Side-chain changes in a minibinder directed at PRTRC system protein C

The surface of PRTRC system protein C covered by the binder consisted of one face of a helix and the loops beside it. Small residues on the helix left room for bulky side chains, while the loops offered hydroxyl groups, an aromatic ring and a positive charge. All structures and outcomes described here were computed rather than measured, and real binding may differ.

Target sequence: MPATIYSIIKEFYAEIHGHPVKARIISPIQDENTFTFQVSSYFKKNSDSEANVPASTFTSYANAERHLFGYLEAFQNTIDLGGDVAPGVNF

Starting binder, 86 residues: HLTPEERRARIRRKLLPIIKKLYGEYPEAELEEALDEALDEIAAEGDRIAEDPEEGGLMAYDDSELWWNNFDRFAQLVDRRAAARQ

In silico complex, binder last:
Amino acid sequence: MPATIYSIIKEFYAEIHGHPVKARIISPIQDENTFTFQVSSYFKKNSDSEANVPASTFTSYANAERHLFGYLEAFQNTIDLGGDVAPGVNF
Amino acid sequence: HLTPEERRARIRRKLLPIIKKLYGEYPEAELEEALDEALDEIAAEGDRIAEDPEEGGLMAYDDSELWWNNFDRFAQLVDRRAAARQ
């Protein structure tokens, strides 16, 4: 089966309570209207919860970027409330 | 202990400023409609879970997961509507 090749369109770096979080918007080269994002870390409510793993895809770069920024806002909000950082699997 | 209606209103109040900032070029009425639809969908899922009293109580205390679930659903609805206009 052929490999799926992605363009990395833009990279971001954030610090959330001292935790470095790298992020990038990617798009399959054979599907120019599909965008998603990856992050180097996820957040979770506590040590017993599942990590919040972003999995949605979007039809525009702008909406994927907005979703990434909303994810980072949720990340910060969760850590503010005593949540935990979990390692990202695919970064 | 917040009622379901009070919890919905609290989450909406927190999300709407962030949504307006991130989606500033969208008409505000469209953003509010999509947010209200997302809140309704998540609440319907929570009503099914709340038939178990133990789980209903947990949703009263977990603003961060409700915040993200509602934002994620909102973002998907907005993207679908934009794609349908193409």

The starting binder engaged mainly through its third helix, which ran from target Lys45 and Thr78 at one end to Phe58 and Thr59 at the other. Its first helix and the following loop met target Arg66 and Phe69. Each mutant was made from, and compared with, the best design at that point, termed the parent. All changes were in the binder.

1. The first mutant carried Trp68Asn/Gln76Leu, both in the third helix. Trp68 had rested against target Phe43, Asn52, His67, Tyr71 and Ala74, and Gln76 had hydrogen-bonded to target Ser56. Predicted affinity after these changes was greatly reduced, and the parent was kept. No reliable bound arrangement emerged. Loss of the broad indole surface was a plausible cause, although leucine also removed a hydrogen-bonding group.

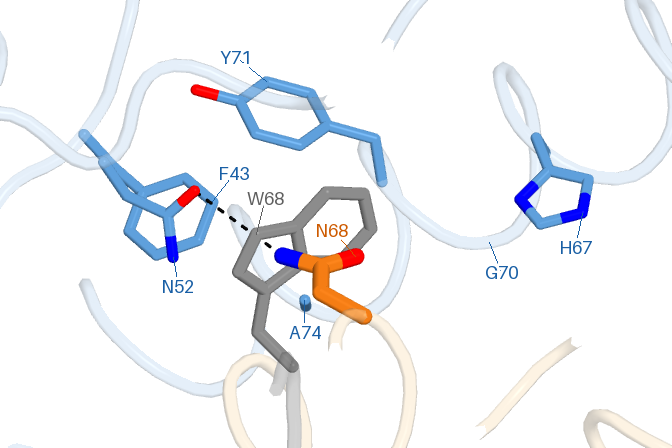
Trp68Asn beside target Phe43, Asn52, His67 and Tyr71, with the old side chain in gray, the new one in orange and target residues in blue. Only one of the repeated predictions is pictured each time, with dashes for its possible hydrogen bonds; only those that persist from model to model count as bonds in the text.

2. Glu65Gln/Trp68Thr/Asp72Asn replaced the same tryptophan and neutralized two acids: Glu65, which lay against target Lys45, and Asp72, which hydrogen-bonded to target Ser56 and His67. Benchmarked against the parent, this mutant ranked far lower for predicted binding. Its placement was too uncertain to assign contacts. Threonine probably could not cover the tryptophan's patch, and the lost charges may have added to the cost.

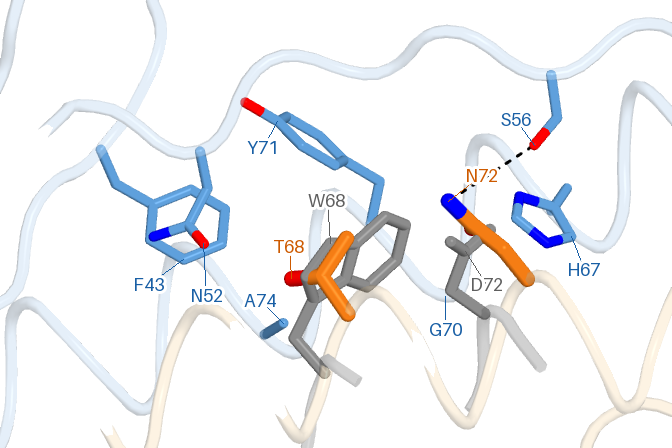
Trp68Thr and Asp72Asn with target residues including Ser56, His67, Tyr71 and Ala74.

3. In Trp67Ile/Asp79Tyr, the original tryptophan had covered target Glu73 and Ala74. The aspartate had touched target Phe58 and hydrogen-bonded to Asn63 and to both the side chain and backbone of Thr59. The pair was judged a large loss for modelled binding. No dependable complex was obtained, perhaps because tyrosine could not reproduce the bonds of a compact carboxylate and isoleucine offered less surface.

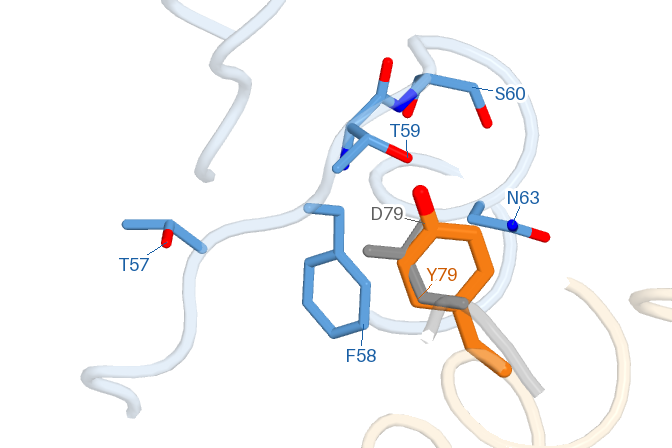
Asp79Tyr, superposed on the parent's pose, near target Phe58, Thr59 and Asn63.

4. Trp67Tyr/Asp79His altered the same contacts, with target Glu73 and Ala74 and around target Thr59. Introducing these changes was predicted to lower binding sharply. The binder could not be positioned with confidence. Keeping a ring at position 67 and a polar group at position 79 appeared insufficient, suggesting that at least one site had stricter requirements.

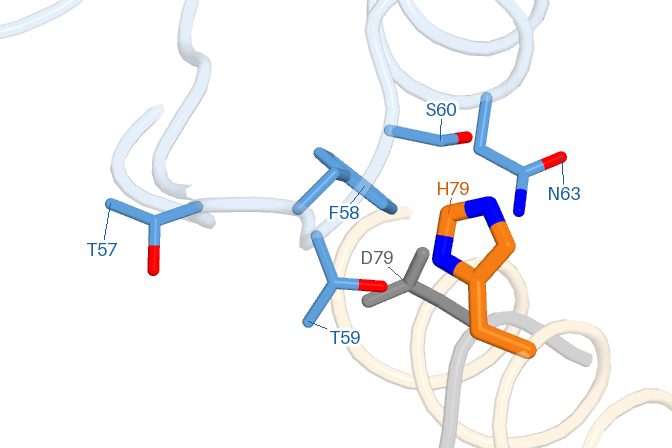
Asp79His, superposed on the parent's pose, beside target Thr57 to Ser60 and Asn63.

5. Trp67Leu/Trp68His exchanged both adjacent tryptophans, which converged on target Ala74 and between them covered much of the target helix. Computed binding went down steeply. The binding mode was unresolved, but two smaller side chains would probably have left that helix poorly covered.

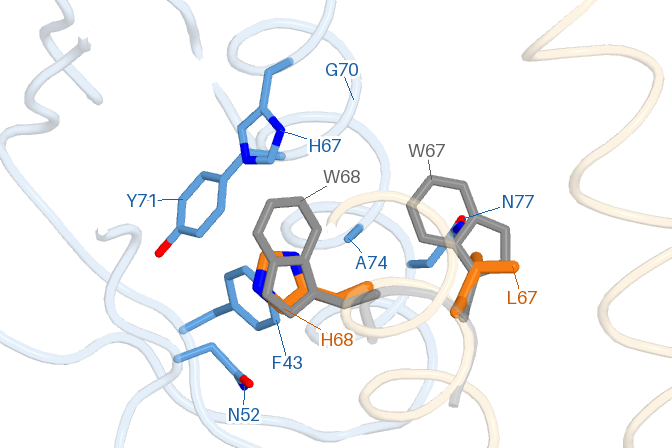
Trp67Leu and Trp68His near target His67, Gly70, Tyr71, Ala74 and Asn77.

6. Leu22Glu/Glu65Asp involved the first and third helices. Leu22 had contacted target Phe69 and hydrogen-bonded through its backbone to target Arg66, while Glu65 had met target Lys45. Expected affinity decreased greatly relative to the parent, and no trustworthy contacts could be read. A charge beside the phenyl ring may have been unfavorable, and the shorter aspartate may have fallen short of the lysine.

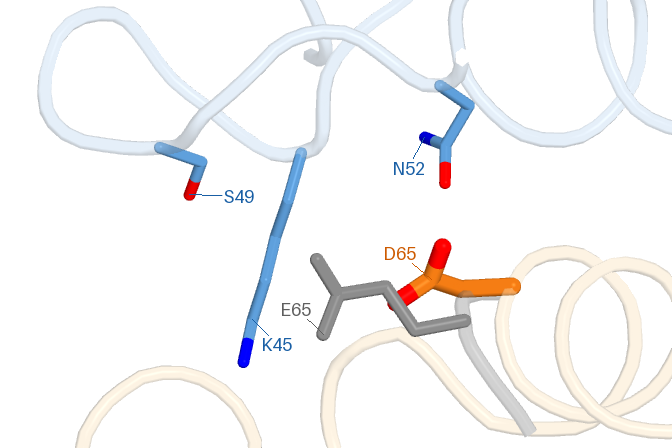
Glu65Asp with target Lys45, Ser49 and Asn52.

7. Trp68Ser/Ala83Leu replaced the tryptophan over target Tyr71 and Ala74 and enlarged an alanine that touched target Thr59 late in the third helix. Modelled affinity afterward was much reduced. The mutant had no well-defined position on the target. This was consistent with a need for bulk at position 68, although crowding by Leu83 could not be excluded.

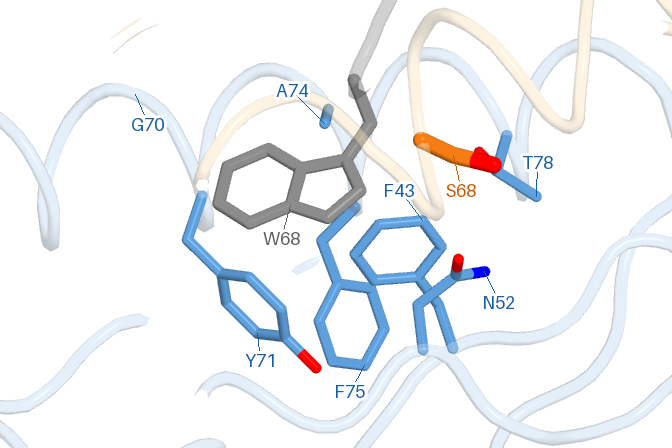
Trp68Ser, superposed on the parent's pose, near target Phe43, Tyr71, Ala74 and Phe75.

8. Tyr23Phe/Gln86Ser removed the hydroxyl from a loop tyrosine lying against target Arg66 and shortened the terminal residue, which had no persistent target contact. Compared with the parent, the mutant ranked far lower for predicted binding. Its docking was uncertain, and the parent's contacts did not explain so large an effect, since the hydroxyl had no identified bond to the target.

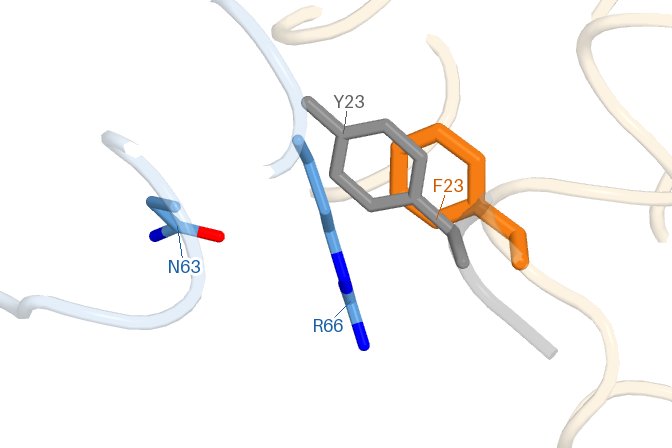
Tyr23Phe beside target Asn63 and Arg66.

9. Glu25Asp/Met59Glu/Ser64Gln changed two loop residues without stable target contacts and a third-helix serine that touched target Thr78. The combination was read as a gain for predicted binding, and it became the parent. Asp25 formed a salt bridge with target Arg66, Gln64 reached target Leu81, and Glu59 remained unengaged. Elsewhere, binder Ile18 met target Glu73, while binder Trp68 and Asp72 lost their packing against target Phe43 and His67, respectively. The new charge pair and glutamine's longer reach may both have helped, but neither was tested alone.

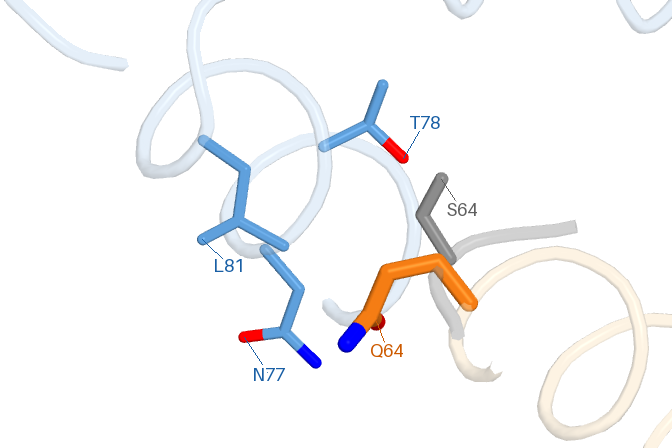
Ser64Gln with target Asn77, Thr78 and Leu81.

10. Asp72Ala/Ala75Val/Ala83Glu lay along the third helix of the new parent. Asp72 had hydrogen-bonded to target Ser56 and His67, and the alanines had touched target Phe58 and Thr59, respectively. Introducing the set was predicted to lower binding severely. No credible bound geometry was found. Alanine could not supply the aspartate's bonds, and the larger residues may have held the helix away from the target.

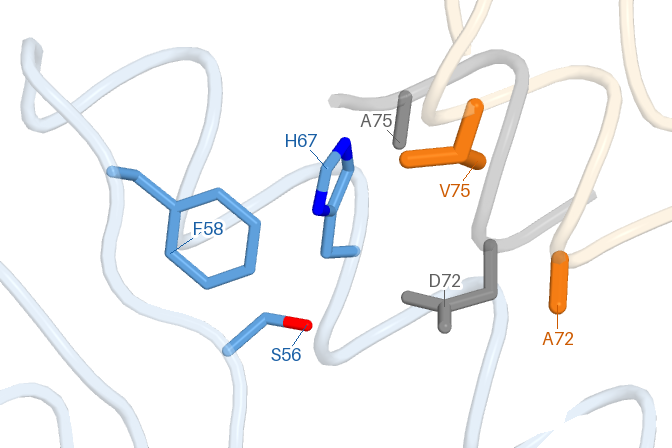
Asp72Ala and Ala75Val with target Ser56, Phe58 and His67.

11. Trp67Leu/Asp79Tyr replaced the ring over target Glu73 and Ala74 and the acid bonded to target Thr59 and Asn63. Modelled binding fell a long way, again without a reliable complex. The resemblance to the third mutant suggested that the newly adopted changes could not compensate for altering this pair.

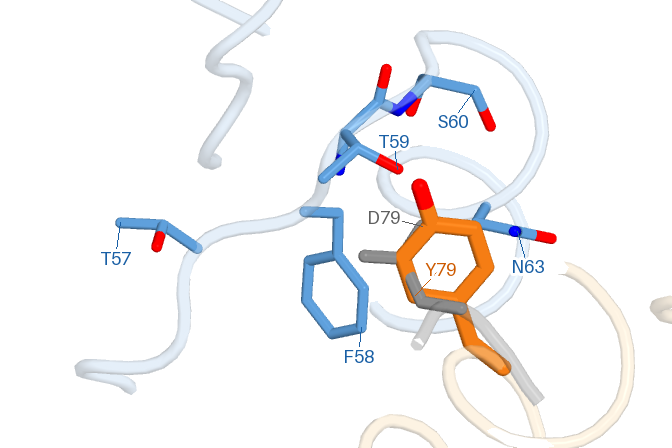
Asp79Tyr, overlaid on the parent's pose, with target Thr57 to Ser60 and Asn63.

12. Tyr26Val/Asp72Tyr altered a loop tyrosine that only grazed target Asn63 and Arg66, together with the aspartate bonded to target Ser56 and His67. Computed affinity decreased greatly relative to the parent. The interface could not be defined, but a tyrosine at position 72 may have been too bulky for that polar site.

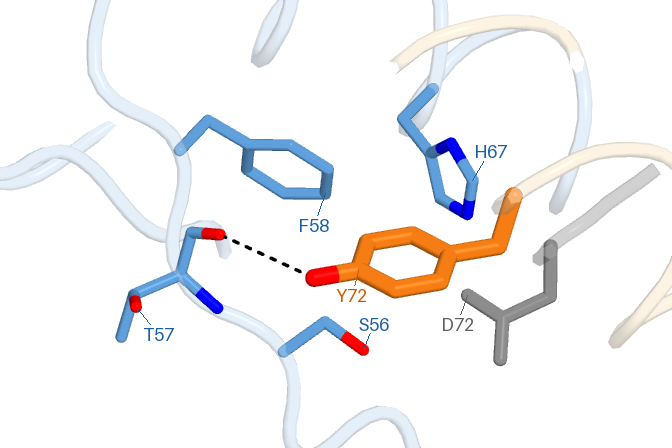
Asp72Tyr beside target Ser56, Thr57, Phe58 and His67.

13. In Ile18Lys/Trp68Leu, the first-helix isoleucine had contacted target Glu73, and the tryptophan had covered target His67, Tyr71 and Ala74. Predicted affinity after the changes was strongly reduced. Lys18 kept the contact with Glu73 and added a salt bridge to it, whereas Leu68 touched only target Phe43. The new charge pair apparently could not make up for the packing lost along the target helix.

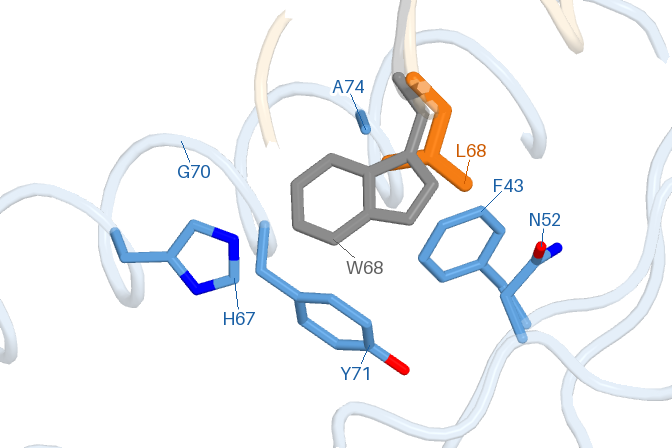
Trp68Leu among target Phe43, Asn52, His67, Gly70, Tyr71 and Ala74.

14. Tyr26Leu/Asp79Met placed hydrophobic side chains at the loop position skimming target Asn63 and Arg66 and at the helix position bonded to target Thr59 and Asn63. Set against the parent, the mutant ranked much lower for computed binding. Its orientation remained undetermined. Methionine's inability to replace the carboxylate's hydrogen bonds seemed the likelier cause, given how little Tyr26 had touched.

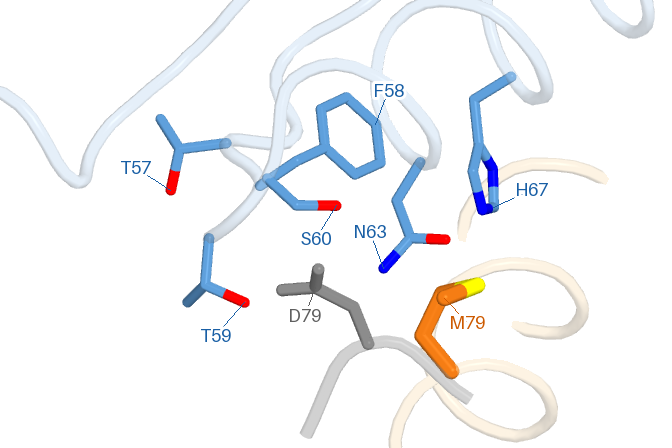
Asp79Met near target Phe58, Thr59, Asn63 and His67.

15. Tyr23Phe/Ala75Ser removed a hydroxyl beside target Arg66 and added one beside target Phe58. The pair amounted to a large loss for predicted binding. Phe23 still lay against Arg66, Ser75 hydrogen-bonded to target His67 in place of the Phe58 contact, and binder Asp72 regained packing on that histidine. Position 75 may have been better suited to a nonpolar group. However, Tyr23Phe was shared with the eighth mutant, so the tyrosine hydroxyl may also have had a role that the contacts did not reveal.

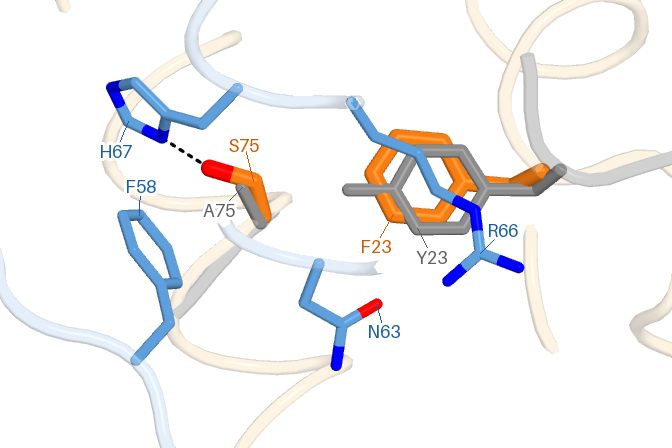
Tyr23Phe and Ala75Ser with target Phe58, Asn63, Arg66 and His67.

16. Ile18Phe/Gly24Arg changed the isoleucine against target Glu73 and a loop glycine with no lasting target contact. Introducing the pair was predicted to raise binding, and this mutant became the parent. Phe18 spanned target Gly70 and Glu73, binder Trp68 also gained contact with Gly70, and Arg24 found no steady partner on the target. The ring plausibly filled the space above the target glycine, which has no side chain, although an indirect contribution from Arg24 remained possible.

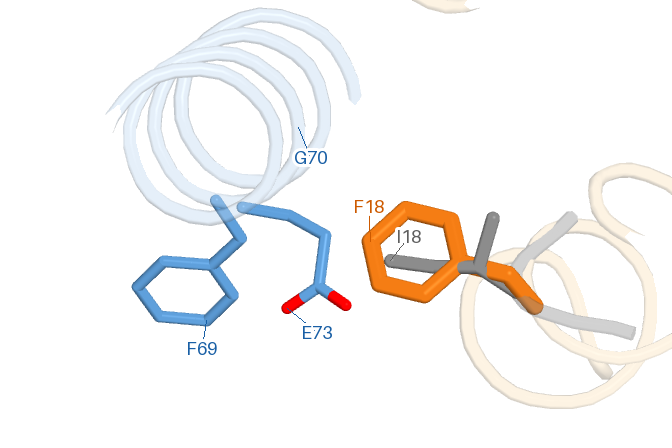
Ile18Phe with target Phe69, Gly70 and Glu73.

17. Trp68Tyr/Asp72His replaced the indole covering target His67, Gly70, Tyr71 and Ala74 and the aspartate bonded to target His67. Expected binding went down, and the parent was retained. Tyr68 hydrogen-bonded to target His67 and still touched Tyr71 and Ala74, but not Gly70. His72 bonded to target Ser56 and lay against His67, while binder Gln64 gained contact with target Thr78. A large aromatic ring may have preserved part of the tryptophan's role, since the decline was milder than in the other mutants at position 68.

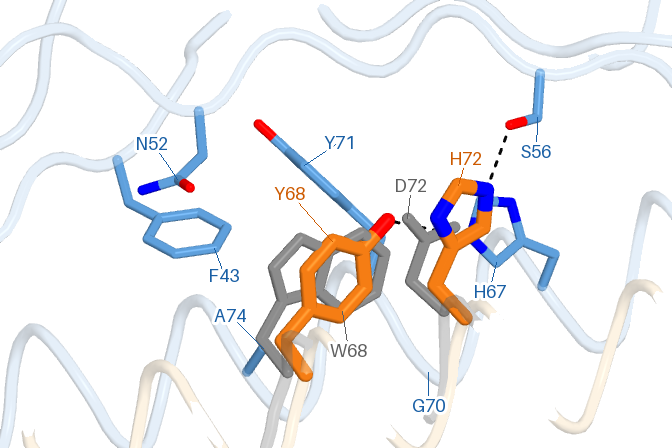
Trp68Tyr and Asp72His near target Ser56, His67, Gly70, Tyr71 and Ala74.

18. Leu39Phe/Ala50Ser changed a residue in the second helix and another in a loop, neither in regular contact with the target. Predicted affinity increased relative to the parent, and both changes were kept. Neither new side chain engaged the target, so the contacts did not explain the result. An effect on the binder's own fold was conceivable.

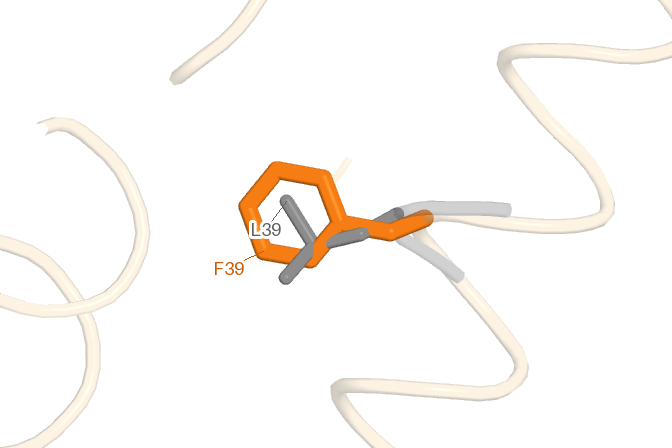
Leu39Phe, with no target residue near enough to be drawn.

The best design overall was the eighteenth mutant, which carried Ile18Phe/Gly24Arg/Glu25Asp/Leu39Phe/Ala50Ser/Met59Glu/Ser64Gln. It ranked far above the starting binder for predicted binding, and its interface was modelled with confidence.

Final binder sequence: HLTPEERRARIRRKLLPFIKKLYRDYPEAELEEALDEAFDEIAAEGDRISEDPEEGGLEAYDDQELWWNNFDRFAQLVDRRAAARQ

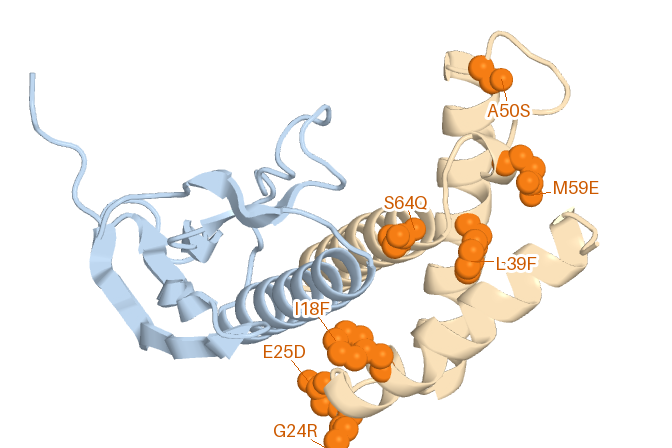
The final complex, with the target in pale blue, the binder in pale orange and side chains differing from the start as orange spheres.

Taken together, the predictions favored a binder that laid large aromatic side chains over the target helix around Gly70 and Ala74. Binder Trp67, Trp68 and Phe71 supplied this cover, joined by Phe18 from the first helix. Farther along, they favored short acids, with binder Asp72 bonded to target His67 and Asp79 to target Thr59 and Asn63. Binder Gln76 offered a polar partner to target Ser56, and alanines at positions 75 and 83 sat close against target Phe58 and Thr59.

At the margins, the favored design paired acids with the target's positive charges: binder Asp25 with Arg66, and binder Asp62 and Glu65 with Lys45. It also placed Leu22 on target Phe69, Tyr23 on target Arg66 and Gln64 on target Leu81. The predictions disfavored mutants that shrank either tryptophan, replaced Asp72 or Asp79, enlarged the interface alanines, charged position 22 or removed the Tyr23 hydroxyl, and a new polar bond did not rescue those that gave up packing. Because every mutant combined changes, these preferences remained inferences, best supported at binder positions 67, 68, 72 and 79, where varied replacements pointed the same way.